Engineer: A loop phenylalanine sits just ahead of a strand at this site on TsaE, the tRNA threonylcarbamoyladenosine biosynthesis protein.

The target is: MNYKIKTDSEEQTRAIARKIGERLVARDVILLEGDLGAGKTTFTKGLAEGLEIPQMVKSPTFTIVREYTKGRLPLYHMDVYRLEDADDDLGLEEYFQGSGVSVVEWAHFIAADLPKEYIRVTLKHVAEHVREMEVEPVGERYETLCSEVFGK

The starting 67-residue minibinder, our parent, is: QNELAAGVSPAAQRFPLRVLQKYGPPTVKVAIDGIVYTMRLARDKDGRPYAEVIKAQTDEEAEAEHQ

Modelled complex:
């Protein structure tokens, strides 16, 4: 079951992401989609808040992976845009099968490395201060998690 | 040699070698808790590939270098 939520501010986007982050456990994977300015960094900051991460979450501009290890679980924030040819197995499952939570931007570039279960979050710019969040849980674990966050 | 990683860096231990083999030249960057590690593919005396950390910088230092 997919969930569509409109948000009218960054705070609303962060609040939803924080509720998801509070429920994450080791090896959870979130695929984060959206164009520039759609709210991906705001969403990731919310997730980090739910993971009790004290560091400032930054956009992964020139890094492939940013790790934040000081919360209740490590957060692996991956931006794989620079890995354009993703037909090969790159061994990135080391992050997915580790002790933390992975957030993957541009995940279709690494399809061969992705786990079979995850939450896909798609953010869209609708209007000034208005965004749309589509949340697609893939797998029973994630269906349960999203039912708890969104209430049905 | 990176003195912060007296032996083996966490970045070099976790980051998948296959990414370096395909996309590493000249380097890739991985950040852990505000430290940016620059890594390249290298080979040991037996010819086995490994990830060599050639630089470790704070986020601020790495951002300044990119300006």

Analyst: Every structure and binding outcome here is computed from modelled interfaces, not measured.

Engineer: Binder loop residue Asp33 hydrogen-bonds to target Gln55, Thr69 and the Glu67 backbone, and rests against Lys70. Assume Asp33→Gln is introduced. Is binding predicted to drop?

Analyst: Yes, predicted to drop, so the parent stays. Glutamine keeps bonds to Glu67 and Thr69 but loses Gln55, Lys70 and the Thr69 backbone. The shorter, charged aspartate probably fits this polar patch better.

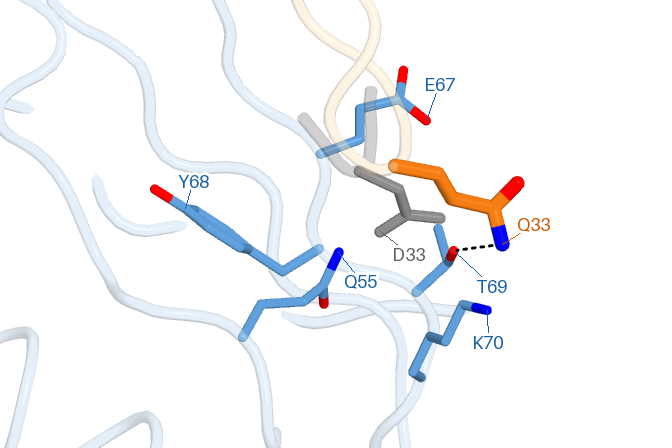
Asp33→Gln, old side chain gray and new orange, with target Gln55, Glu67, Thr69 and Lys70 in blue. In every panel, a dashed line is a polar contact in that particular model; the description keeps to bonds found in a majority of the models.

Engineer: On the binder's first strand, Lys29 lies against target Phe62 and Thr63 and pairs backbones with Ile64. Does Lys29→Met weaken binding?

Analyst: No, predicted binding looks unaffected, and the edit isn't kept. Methionine makes the same contacts, suggesting that backbone and side-chain carbons matter here more than charge.

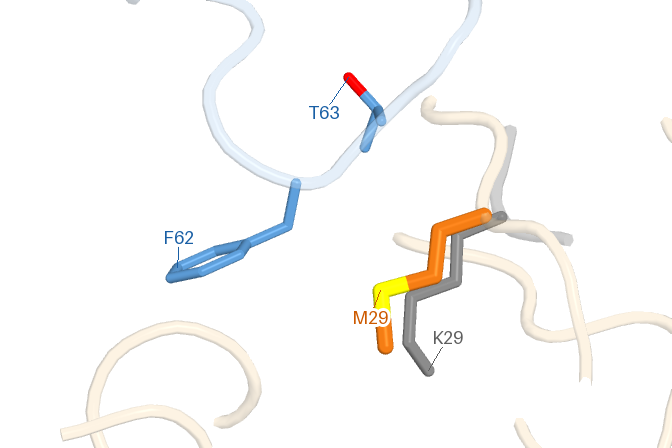
Lys29→Met beside target Phe62 and Thr63.

Engineer: Suppose Asp33→Pro replaces the aspartate bonded to target Gln55, Glu67 and Thr69. Does that make a poorer binder?

Analyst: Yes, a far poorer one in the prediction, so Asp33 stays. No reliable bound arrangement emerges. Proline lacks both a backbone amide hydrogen and a polar side chain, so it plausibly dismantles that network.

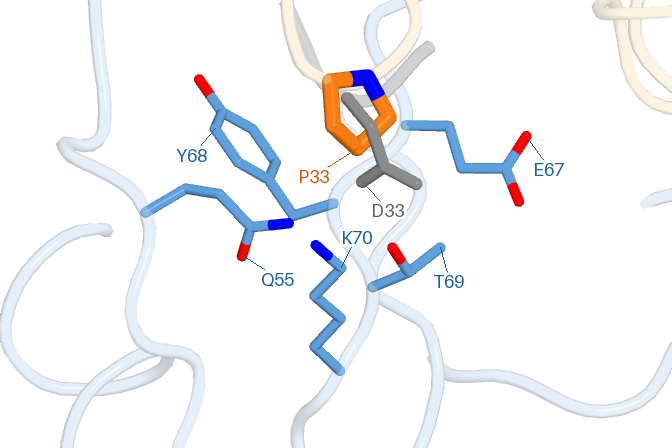
Asp33→Pro with target Gln55, Glu67, Thr69 and Lys70.

Engineer: Lys22, on the binder's second helix, forms a salt bridge with target Asp88 and bonds to the Asp85 backbone. Which way does Lys22→Glu shift affinity?

Analyst: Neither way; predicted affinity is about unchanged, and the parent stands. Glutamate finds no lasting partner, so those lysine contacts seem dispensable, perhaps because water competes for them.

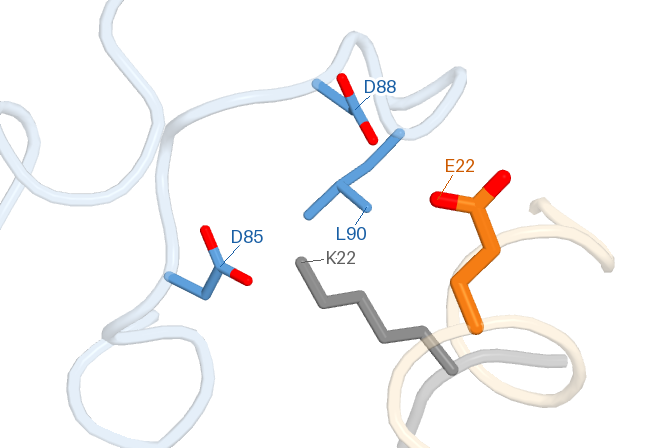
Lys22→Glu near target Asp85, Asp88 and Leu90.

Engineer: Arg43, on the binder's second strand, has no consistent contact with the target. Is binding better after Arg43→Lys, or not?

Analyst: Better, by prediction, and this candidate becomes the parent. Lysine makes no consistent contact either. Elsewhere, binder Phe15 gains target Leu83, Leu90 and Leu92, while binder Arg14 leaves target Glu67 and Tyr95. Fuller hydrophobic packing may help, but how this remote edit causes it is unclear.

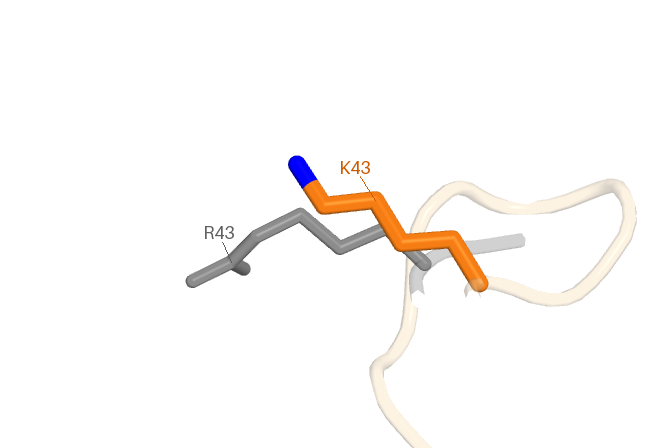
Arg43→Lys, with no target residue close enough to draw.

Engineer: Ala12, on the binder's second helix, hydrogen-bonds through its backbone to target Tyr95. Assuming Ala12→Val, is binding predicted to drop?

Analyst: No, predicted to stay level, and alanine remains. Valine holds no steady contact, so that bond appears nonessential.

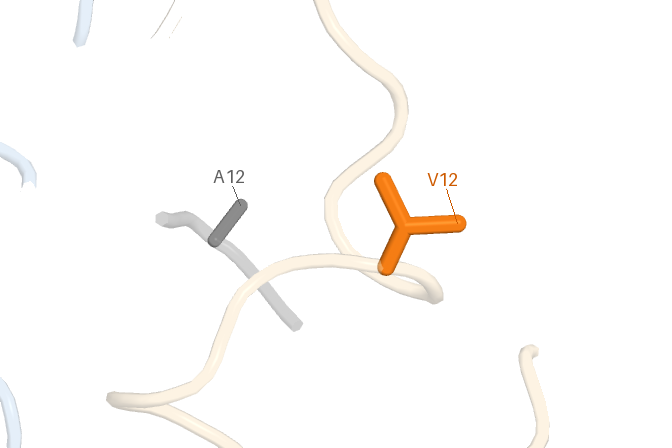
Ala12→Val, with the old binder overlaid on the new pose and no target residue within drawing range.

Engineer: Its neighbor Ala11 nestles against target Glu94 and Tyr95. Does Ala11→Gln weaken binding?

Analyst: Yes, in the model it does, so Ala11 stays. Glutamine loses both contacts, and binder Phe15 and Val19 lose some packing on the target's leucines. A small side chain probably lets the helix sit close.

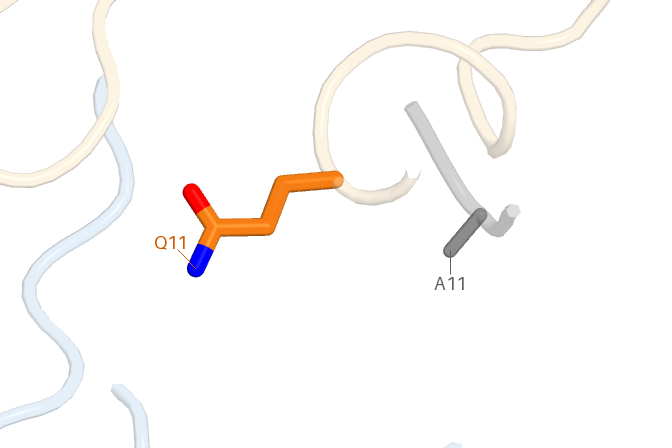
Ala11→Gln, with the old binder overlaid on the new pose and no target residue near enough to show.

Engineer: Val36, on the binder's second strand, leans on target Phe62. Suppose Val36→Ile is present. Is this a poorer binder?

Analyst: Yes, a poorer one, as computed, and it is set aside. Isoleucine loses Phe62 and only grazes target Thr63 and Arg66, while binder Phe15 leaves the leucines. The extra carbon may shift how the binder sits.

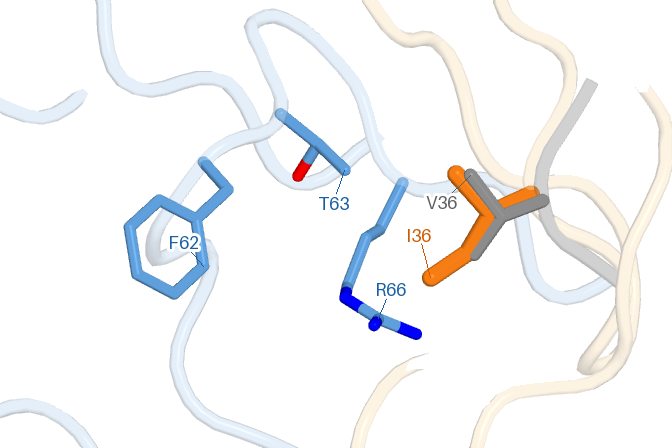
Val36→Ile with target Phe62, Thr63 and Arg66.

Engineer: Ala62, on the binder's third helix, also touches target Phe62. Predict the direction in which Ala62→Glu shifts affinity.

Analyst: Downward; affinity is expected to drop, so the parent holds. Glutamate merely brushes the ring, and binder Phe15 again loses the leucines. A larger, charged group probably suits an aromatic face less than a methyl does.

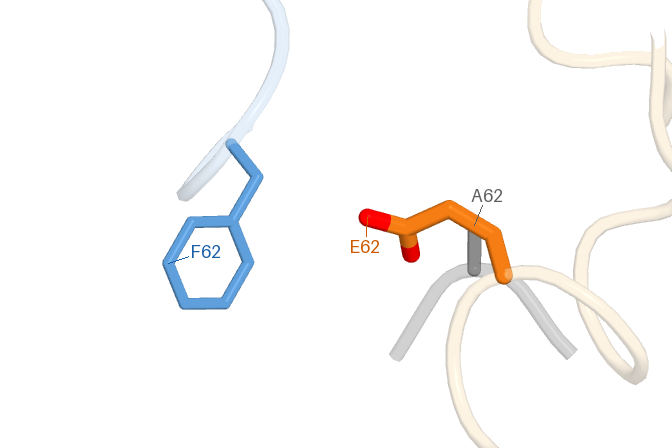
Ala62→Glu beside target Phe62.

Engineer: Tyr23, on the binder's second helix, contacts target Leu83 and Ala86 and bonds to the Ala86 backbone. Is binding better after Tyr23→Phe, or not?

Analyst: Not. It's predicted to be worse, so tyrosine stays. Phenylalanine touches both residues plus target Leu90, but has no hydroxyl for the hydrogen bond. That loss may contribute, as may binder Phe15 leaving the leucines.

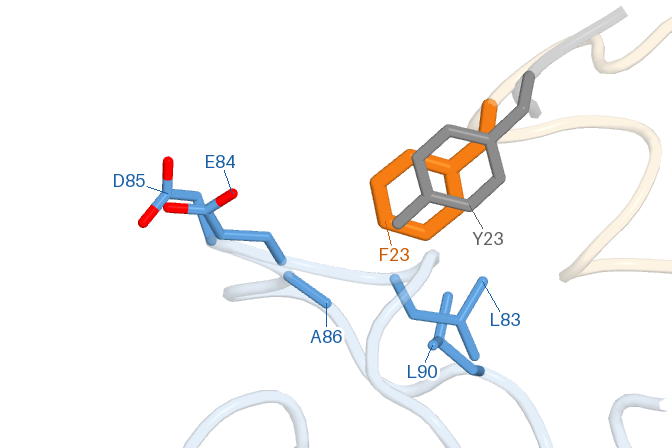
Tyr23→Phe among target Leu83, Ala86 and Leu90.

Engineer: Assume Ala62→Asn replaces the binder's methyl against target Phe62. Is binding predicted to drop?

Analyst: Yes, predicted to drop, and alanine is retained. Asparagine makes no stable contact, and binder Phe15 loses its leucine packing. Both replacements here are larger and more polar, which suggests a preference for something small and nonpolar.

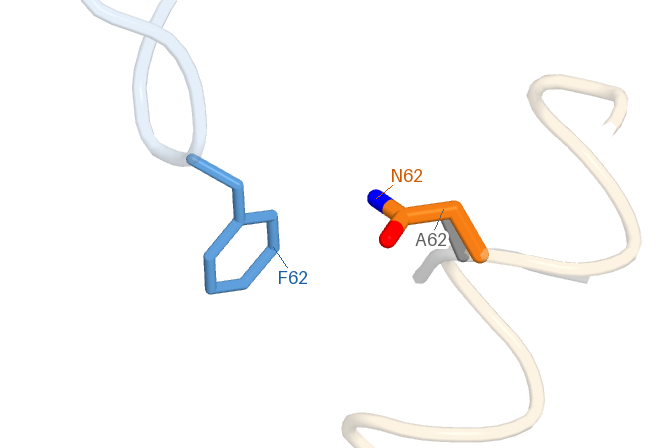
Ala62→Asn beside target Phe62.

Engineer: Ile32, on the binder's first strand, rests on target Glu67. Does Ile32→Gln weaken binding?

Analyst: No, modelled binding looks unaffected, and the parent is unchanged. Glutamine keeps that contact, hydrogen-bonds to Glu67 and reaches target Thr69. Binder Phe15 loses the leucines here too, so either the new contacts compensate or that loss isn't always costly.

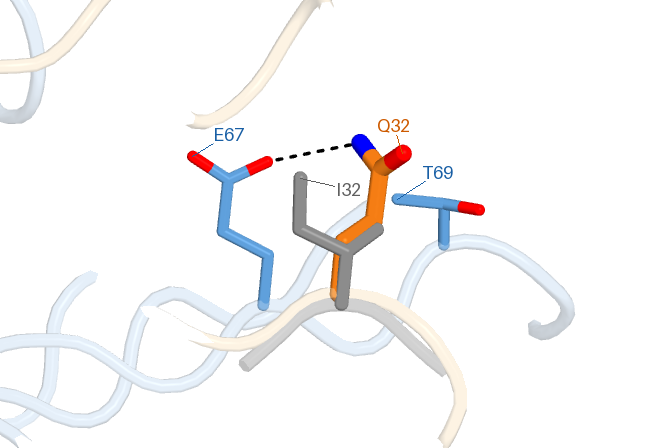
Ile32→Gln with target Glu67 and Thr69.

Engineer: Glu60, on the binder's third helix, only skims target Lys58. Suppose Glu60→Asp is present. Is the candidate a poorer binder?

Analyst: No, predicted to be about as good as before, and it isn't carried forward. Aspartate forms a salt bridge with Lys58, but the cost of shedding water may cancel the gain.

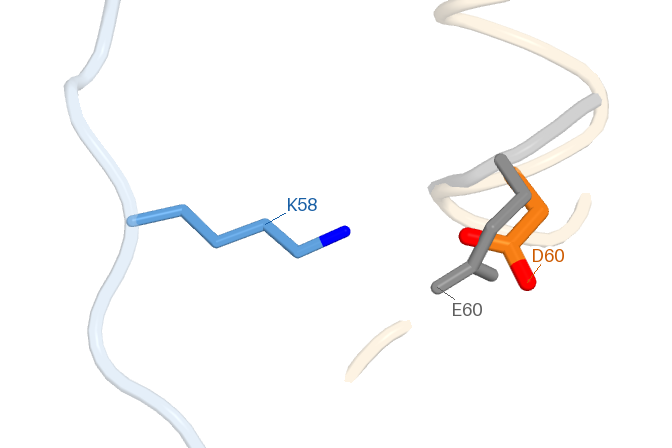
Glu60→Asp beside target Lys58.

Engineer: Arg18, on the binder's second helix, pairs its charge with target Asp89 and lies on Leu90. Which way does Arg18→Lys move affinity?

Analyst: Neither; computed affinity stays level, and arginine remains. Lysine keeps Leu90 but drops the salt bridge. Binder Arg14 picks up Asp89 instead, possibly compensating.

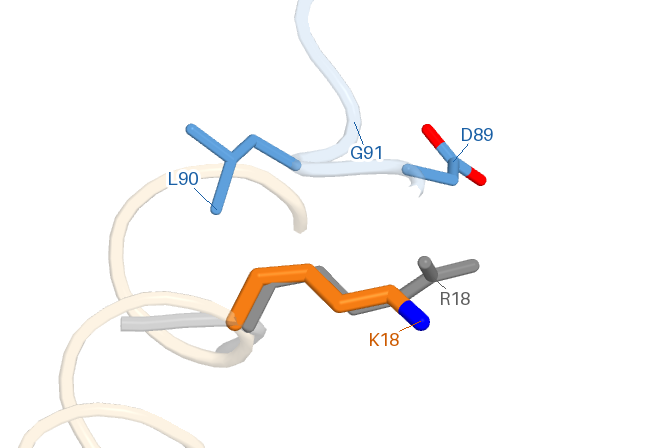
Arg18→Lys near target Asp89, Leu90 and Gly91.

Engineer: Pro16, in the same helix, hardly reaches target Ile64. Is binding better after Pro16→Ala, or not?

Analyst: Better, the prediction says, and this becomes the parent. Alanine's contact with Ile64 is just as faint, and binder Val36, Ala62 and Glu63 come off target Phe62, so contacts don't explain the gain. Alanine may simply favor a more regular helix.

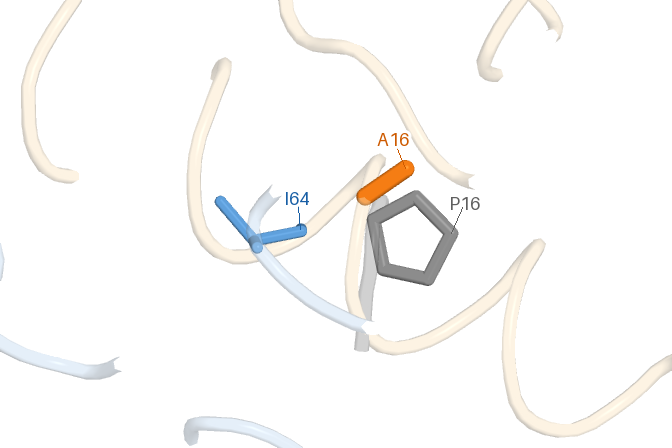
Pro16→Ala beside target Ile64.

Engineer: In this parent, binder Tyr23 touches target Leu83 and bonds to its backbone. Assume Tyr23→Phe is introduced here. Is binding predicted to drop?

Analyst: No, predicted to stay level, and tyrosine is kept. Phenylalanine holds Leu83 without the bond. The same edit hurts in the earlier parent, so the hydroxyl's value seems to depend on context.

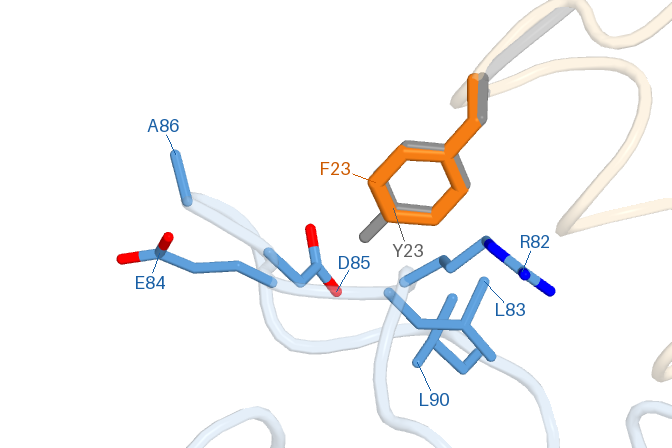
Tyr23→Phe with target Arg82, Leu83, Ala86 and Leu90.

Engineer: Which design is best overall?

Analyst: Pro16→Ala/Arg43→Lys, predicted to bind far better than the start, with a confidently modelled interface.

Its sequence is: QNELAAGVSPAAQRFALRVLQKYGPPTVKVAIDGIVYTMRLAKDKDGRPYAEVIKAQTDEEAEAEHQ

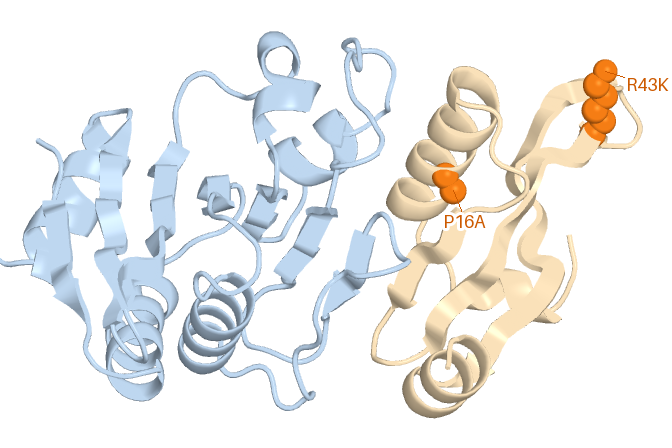
The final complex, target pale blue and binder pale orange, with the Pro16→Ala/Arg43→Lys side chains as orange spheres.

Engineer: What does this target want from a binder?

Analyst: The predictions favor a binder strand whose positions 29 and 31 pair backbones with target Ile64, Val65 and Glu67, followed by Asp33 bonding to target Gln55 and Thr69. Alongside it they favor a hydrophobic helix face: binder Phe15 among target Ile64, Val65, Leu83, Leu90, Leu92 and Tyr95, supported by binder Val19 and an aromatic ring at 23. The case for Phe15 and Val19 rests on contacts alone, since no candidate edits them.

They also favor binder alanines at 11 and 16, and lysine at 43, though the last two gain no direct contacts. Binder Val36 and Ala62 beat larger replacements while they touch target Phe62, a ring that binder Lys29 and His66 cover in the final design. Gaining or losing a salt bridge at binder positions 18, 22 or 60 changes little. The predictions argue against glutamine at 11 or 33, added bulk near target Phe62, and above all proline at 33.